The target is an ASCH domain-containing protein from Eubacteriales: MLETAASFSEKGEKMRWYRELYLGPTASRHIRRIRKKARDGRVMAGVYYITPSSAGEGLLDVYHNGMLKQPLFAHLQCTDIVGVAYGKLEATELVRVIIEDIYRKTGGLDVRNYFKDQDFGEY

The starting design is a 79-residue minibinder: NLSSSERKEQDERNLPILMEFLDILIEVAKHPKDEEKKKKLKAYAKEHKEELLIVLAPYNPDFRVSIASYYNKAYGLFN

This is the structural model for those sequences.
Amino acid sequence: MLETAASFSEKGEKMRWYRELYLGPTASRHIRRIRKKARDGRVMAGVYYITPSSAGEGLLDVYHNGMLKQPLFAHLQCTDIVGVAYGKLEATELVRVIIEDIYRKTGGLDVRNYFKDQDFGEY
Amino acid sequence: NLSSSERKEQDERNLPILMEFLDILIEVAKHPKDEEKKKKLKAYAKEHKEELLIVLAPYNPDFRVSIASYYNKAYGLFN
């Protein structure tokens, strides 16, 4: 059964943050400001979001926060943030950390079941 | 249609391939002008294309932002 991207986008239109965010070292120093700018709808140079895959069965999506200014993208994209990174290198390193952590803790790569809906909040 | 144990076995088999891929990507990102690292990345992705696409993007018409799609767009890895 194919789940449409629209159903993920409706939930994802409200930015939600995982209770235990994965943060790159640079992003960690600025996370309060990053969240505030995100709530204000401001584009932040260099800030990448990591989310569960919008498709459901993939691993993770990685995108620059500015992509959310494109209405079709924002409508279709999961915005349940599990990781925040500053720059592409930090984002790639963080993806590796997240996947390794999921596998170590669960023995598998079922990302969507790892990041449960009840563990996300709005800010 | 994989059972839970078949899925676990597949993930276990493919995880080292995925982790090496990410390590190579990290090195390319650290040294963006290093053409030898880019060649290594392309060769690795070509050699392990099937396994990487299973793990990174099993099926998704919207996978353009998935890990596989993001790096494919940047480096031409899975075309």

The site has two main parts, a target helix presenting residues from Lys88 to Tyr103 and a strand around Val62. The binder's first helix lies along the target helix, with its Asp11 hydrogen bonding to the backbone of target Leu109 just beyond. Binder Val65, in a loop, pairs backbones with the strand, and Ile67, on the binder's third helix, bridges target Val62 and Val95. All structures and binding outcomes here are computational estimates, and none has been measured.

## Mutant 1: position 15

The edit is tyrosine in place of Leu15, a first-helix residue resting against target Tyr103 and Leu109. The calculation favors it, and it becomes the parent, the design on which further edits are made. The ring keeps target Tyr103 and trades Leu109 for Glu100, probably covering more of the helix face.

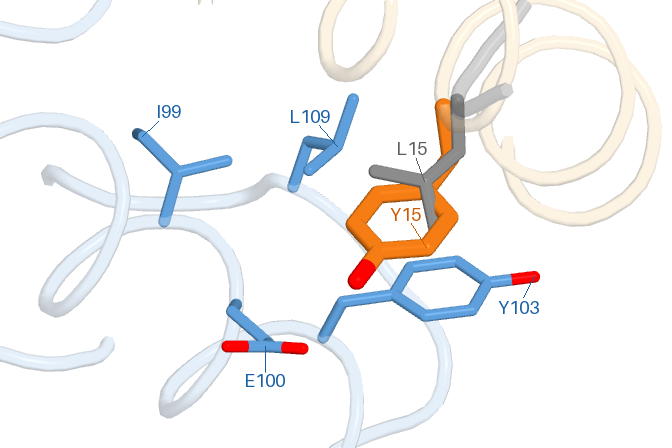
Binder Leu15 (gray) and its tyrosine replacement (orange), with target Ile99, Glu100, Tyr103 and Leu109 (blue). Throughout, dashed lines are the polar contacts of just the one model drawn; only those that persist from model to model count as bonds in the text.

## Mutant 2: positions 15 and 26

Isoleucine goes in place of Tyr15, beside target Glu100 and Tyr103, and tyrosine in place of Ile26, which contacts target Thr92, Glu93 and Arg96. By the model, this mutant is far less likely to bind. The binder shifts, Tyr26 meets target Leu89 and Glu93, and Asp11 loses its hold on target Leu109. Either the missing ring at 15 or the added bulk at 26 could be responsible.

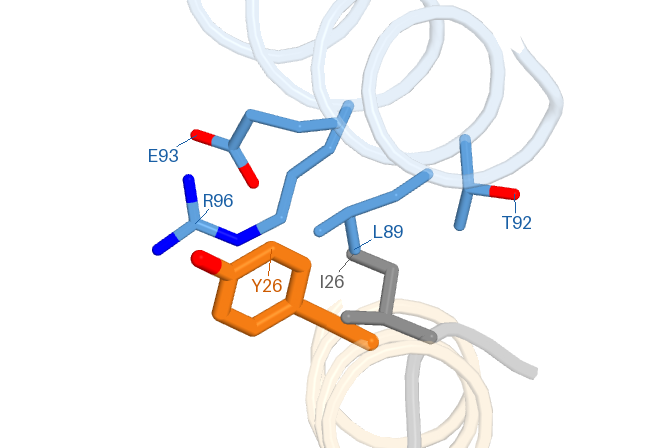
Tyrosine in place of Ile26, with target Leu89, Thr92, Glu93 and Arg96.

## Mutant 3: positions 55, 64 and 65

This mutant has serine in place of Val55, which grazes the target's Glu57–Leu59 loop, tyrosine in place of Arg64, which has no stable partner, and asparagine in place of Val65, against target Asp61 and Phe73. The calculation is indifferent, so the parent stays. Asn65 preserves the strand pairing and hydrogen bonds to target Gln77, while Ser55 pairs backbones with target Leu59. Such added bonds may only repay the cost of displacing water.

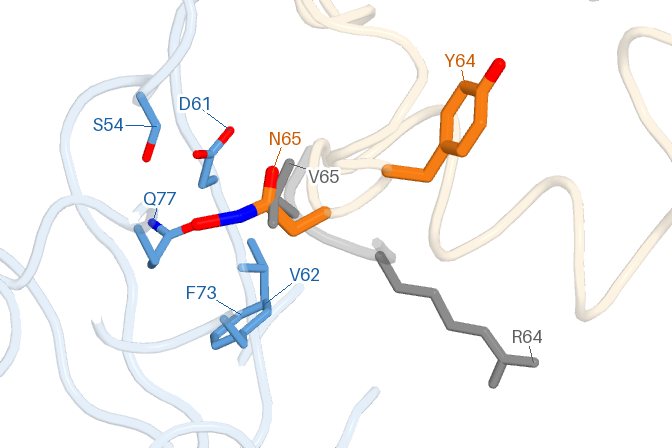
Asparagine in place of Val65 and tyrosine in place of Arg64, with target Asp61, Val62, Phe73 and Gln77.

## Mutant 4: positions 12 and 15

Tryptophan stands in place of Glu12, which skims target Tyr103 and Gly107, and phenylalanine in place of Tyr15, on target Glu100 and Tyr103. Binding is about as likely as before, by the model. Trp12 stays peripheral and Phe15 keeps both partners, suggesting that the ring matters more than its hydroxyl.

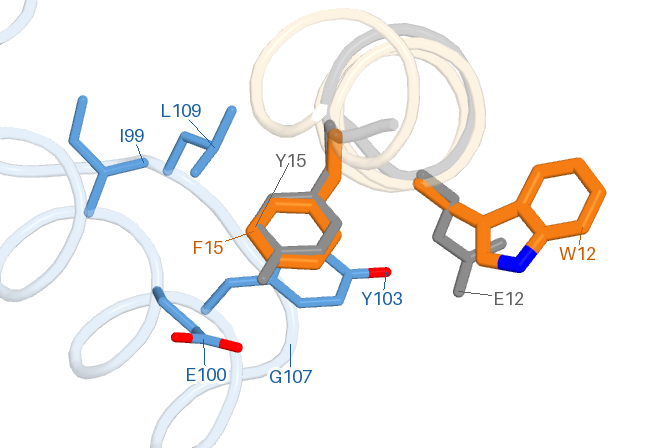
Phenylalanine in place of Tyr15 and tryptophan in place of Glu12, with target Glu100, Tyr103 and Gly107.

## Mutant 5: positions 22, 29 and 65

The edits are lysine in place of Leu22, on target Val95 and Arg96, valine in place of Ala29, on target Leu89, and phenylalanine in place of the strand-pairing Val65. The calculation strongly disfavors them. Lys22 loses target Val95, and Phe65 gives up its packing and its backbone bond to target Val62. A ring too bulky for the strand edge is a plausible cause, though it is not tested alone.

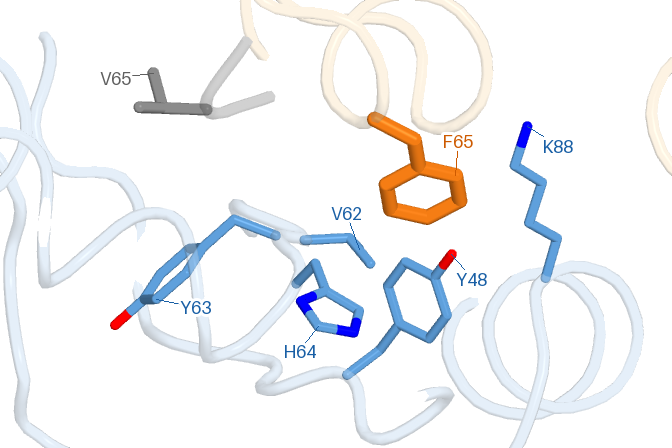
Phenylalanine in place of Val65, with the parent laid onto the new pose, near target Tyr48, Val62 and Tyr63.

## Mutant 6: positions 29, 57 and 63

Here glutamine is in place of Ala29, beside target Leu89, glycine in place of Ala57, which brushes target Glu57 and Gly58, and histidine in place of Phe63, which lies on target Leu72, Phe73 and Leu76. The mutant is more likely to bind, by the model, and all three edits carry forward. Gln29 keeps target Leu89 and hydrogen bonds to Thr92, while His63 makes no lasting contact. Binder Val55 and Pro58 engage the target loop, perhaps helped by glycine's flexibility, but the credit cannot be divided.

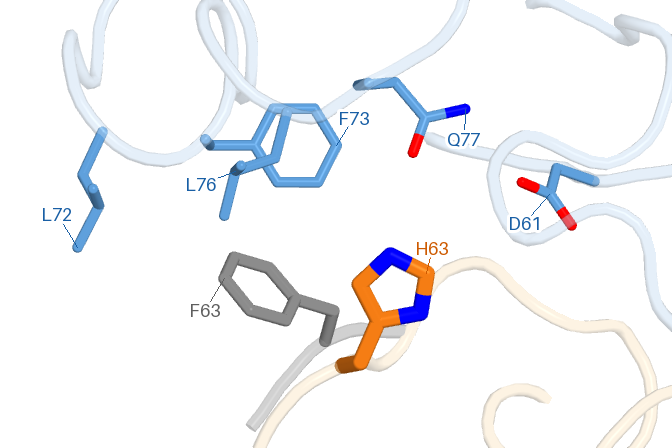
Histidine in place of Phe63, with target Leu72, Phe73 and Leu76.

## Mutant 7: position 74

Aspartate goes in place of Ala74, a third-helix residue with no regular target partner. The calculation sees little difference, and the edit is left behind. Asp74 forms a salt bridge with target Lys88, but such pairs often add little when water competes for both charges.

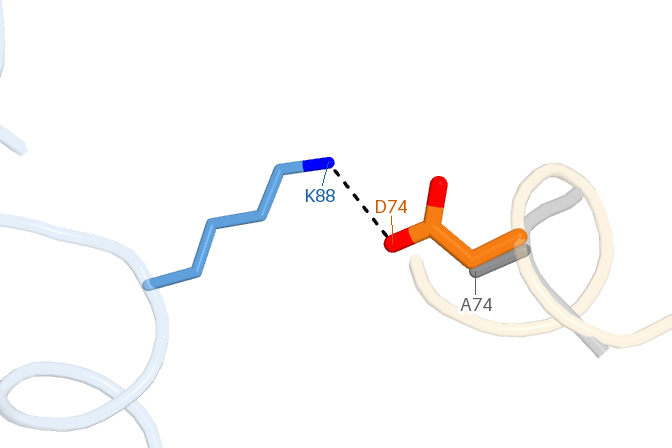
Aspartate in place of Ala74, with target Lys88.

## Mutant 8: positions 64 and 67

Proline is put in place of the unengaged loop residue Arg64, and leucine in place of Ile67, which sits against target Leu60, Val62 and Val95. This pair is favored by the calculation and gives the new parent. Pro64 reaches target Leu72, and Leu67 keeps all three partners. Proline may stiffen the loop, leucine may fit the hydrophobic patch better, or both.

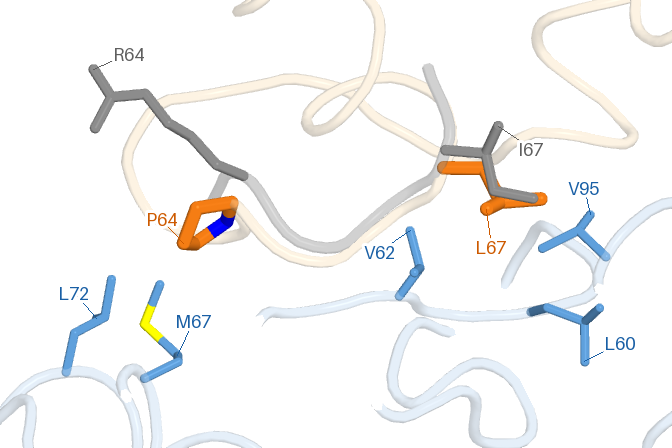
Leucine in place of Ile67 and proline in place of Arg64, with target Leu60, Val62, Leu72 and Val95.

## Mutant 9: position 67

On that same patch, the sole edit is phenylalanine in place of Leu67. By the model, binding becomes less likely. The ring retains only target Val95, and binder Tyr70 also loses target Val62, while Ile54 loses its backbone bond to target Gly58. The space seems better shaped for a branched aliphatic side chain.

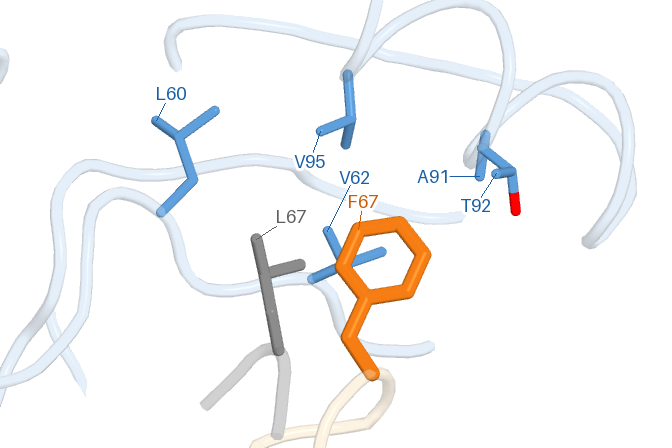
Phenylalanine in place of Leu67, with target Leu60, Val62 and Val95.

## Mutant 10: positions 8 and 12

Early in the first helix, tyrosine goes in place of Lys8, which lacks a steady contact, and isoleucine in place of Glu12, which skims target Tyr103. The result is neither favored nor disfavored by the calculation. Both new side chains only brush the target, probably too far out for added hydrophobic surface to count.

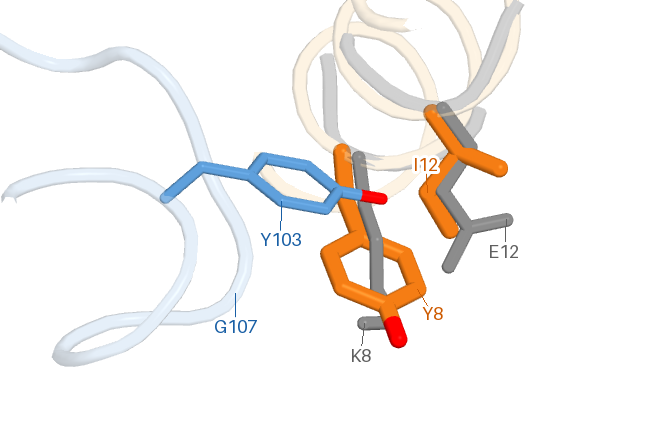
Tyrosine in place of Lys8 and isoleucine in place of Glu12, with target Tyr103 and Gly107.

## Mutant 11: position 19

Isoleucine stands in place of Met19, which spans target Arg96 and Glu100. The model finds it about as likely to bind as the parent. Ile19 touches only target Arg96, so the reach to Glu100 appears dispensable.

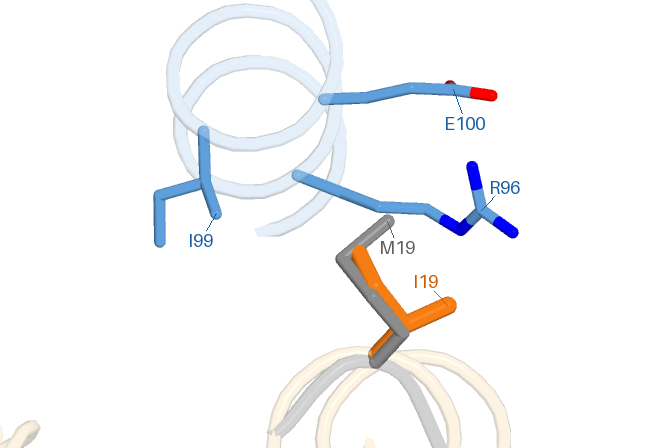
Isoleucine in place of Met19, with target Arg96, Ile99 and Glu100.

## Mutant 12: position 54

The second helix receives arginine in place of Ile54, whose backbone bonds to target Gly58. The computed outlook hardly changes. That bond survives, as is reasonable for a contact that uses no side-chain atoms.

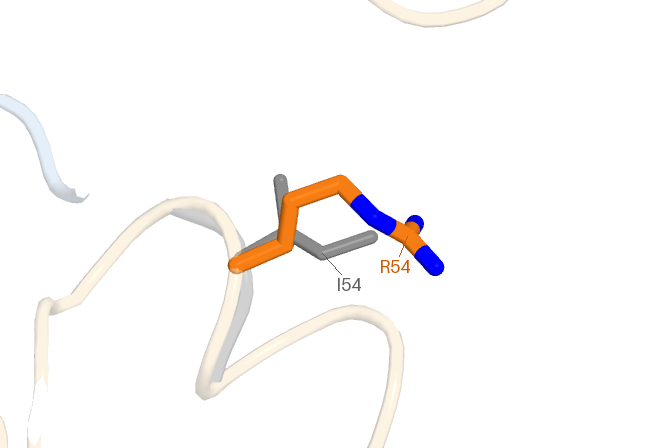
Arginine in place of Ile54, with no target residue near enough to draw.

## Mutant 13: positions 22 and 25

Glutamate goes in place of Leu22, on target Val95 and Arg96, and tyrosine in place of Leu25, on target Thr92. The calculation puts this level with the parent. Glu22 loses target Val95, Tyr25 only grazes Thr92, and binder Tyr71 loses its hydrogen bond to that threonine. New bonds from binder Gln29 and Tyr70 to the backbone of target Lys88 may compensate.

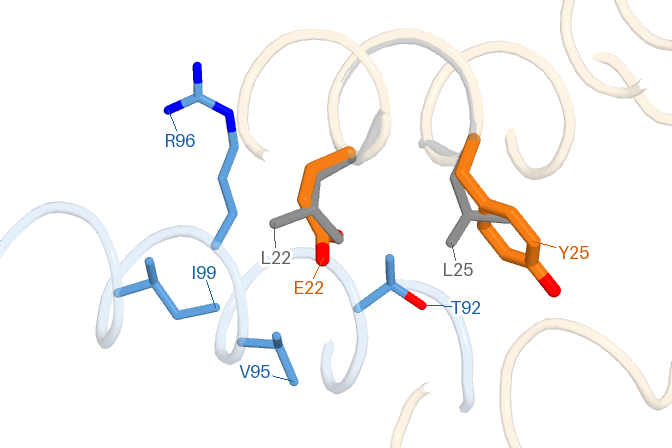
Glutamate in place of Leu22 and tyrosine in place of Leu25, with target Thr92, Val95 and Arg96.

## Mutant 14: positions 11, 58 and 66

This mutant carries proline in place of Asp11, which bonds to target Leu109, lysine in place of Pro58, against target Ala55 and Glu57, and threonine in place of Ser66, lightly touching target Leu60 and Asp61. It is disfavored by the calculation. Lys58 gains a salt bridge to target Glu57, but Pro11, though still packed, cannot make the hydrogen bond. That loss, or proline's strain on the helix, may contribute.

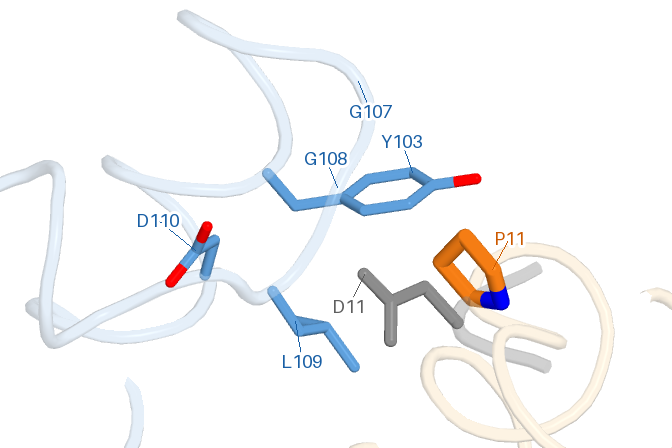
Proline in place of Asp11, with target Gly108, Leu109 and Asp110.

## Mutant 15: positions 58 and 70

Glycine is in place of Pro58, on target Ala55 and Glu57, and phenylalanine in place of Tyr70, on target Tyr48 and Val62. By the model, the likelihood of binding is much the same. Gly58 loses its contacts, Phe70 keeps both of its own, and binder His63 bonds to target Asp61. The ring alone seems sufficient at 70.

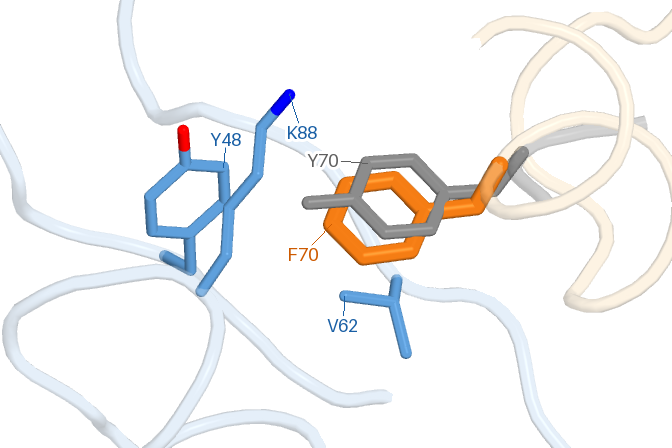
Phenylalanine in place of Tyr70, with target Tyr48, Val62 and Lys88.

## Mutant 16: positions 11, 62 and 67

The edits are histidine in place of Asp11, the partner of target Leu109, valine in place of Asp62, which grazes target Leu76, and phenylalanine in place of Leu67, on the hydrophobic patch. Binding is much less likely, by the model. His11 packs against target Leu59 and Leu109 without the hydrogen bond, and Phe67 loses target Leu60. The setback exceeds that of Phe67 alone, possibly because of the missing bond.

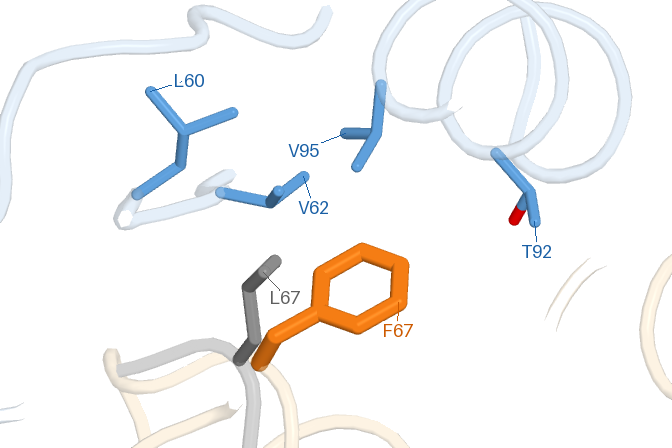
Phenylalanine in place of Leu67, with target Leu60, Val62, Thr92 and Val95.

## Mutant 17: positions 26 and 54

Methionine goes in place of Ile26, on target Thr92, Glu93 and Arg96, and valine in place of Ile54, bonded to target Gly58. The calculation shows no clear preference. Met26 trades target Arg96 for Leu89, its flexible chain apparently adapting to the surface. Val54 only brushes target Gly58, so that backbone bond does not look essential.

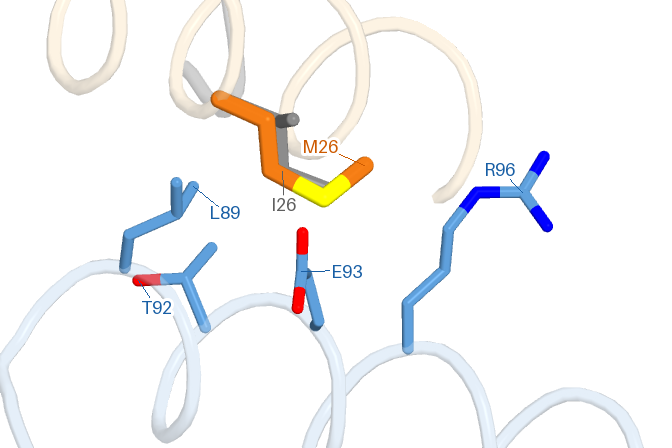
Methionine in place of Ile26, with target Leu89, Thr92, Glu93 and Arg96.

## Mutant 18: positions 23, 56 and 62

Threonine stands in place of Asp23, salt-bridged to target Arg96, proline in place of Leu56, which skims target Gly58, and leucine in place of Asp62, near target Leu76. The combination is heavily disfavored by the calculation. Thr23 offers target Arg96 only a hydrogen bond, and binder Ile54 and Val55 both lose their backbone bonds to the target loop. Proline may distort the second helix, although losing either aspartate could also matter.

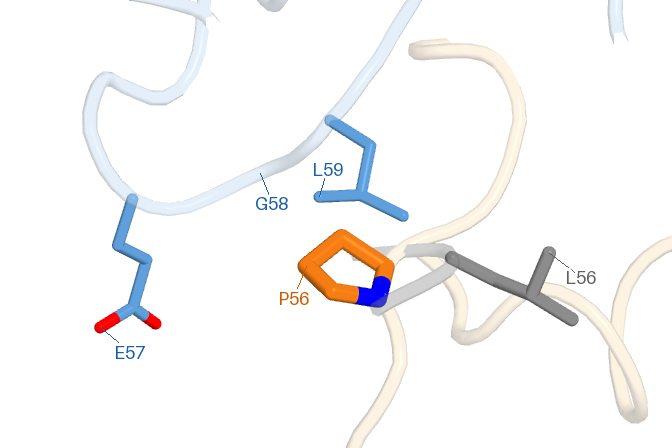
Proline in place of Leu56, with target Glu57, Gly58 and Leu59.

## What this target wants

The best design overall is mutant 8: NLSSSERKEQDERNYPILMEFLDILIEVQKHPKDEEKKKKLKAYAKEHKEELLIVLGPYNPDHPVSLASYYNKAYGLFN

It carries Tyr15, Gln29, Gly57, His63, Pro64 and Leu67, and is far more likely to bind than the start, by the model.

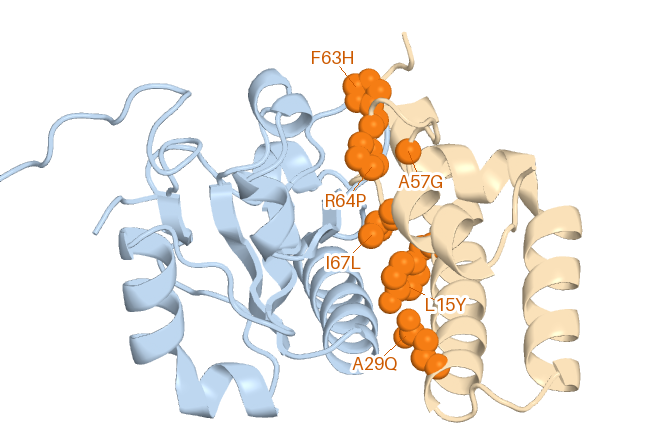
The final complex, with the target pale blue, the binder pale orange and the side chains that differ from the start as orange spheres.

Along the target helix, the predictions favor an aromatic ring at binder position 15, against target Glu100 and Tyr103, and an aspartate at 11, bonded to the backbone of target Leu109. Every mutant that loses this bond is disfavored, though always with several edits present. Nonpolar side chains at 19, 22 and 26 cover the helix with some latitude, while Asp23 and Gln29 supply polar partners for target Arg96 and Thr92.

At the strand, the predictions favor leucine or isoleucine at binder position 67, a compact residue at 65 that preserves backbone pairing with target Val62, and either tyrosine or phenylalanine at 70. Gln29, Gly57, His63 and Pro64 have support only as members of their groups.

The clearest thing the predictions advise against is phenylalanine at 67. Rings at 26 or 65, proline at helical positions 11 or 56, and hydrophobic replacements for Asp62 are suspect on the weaker evidence of combined edits. Extra charge or hydrophobic bulk at the rim brings no predicted gain.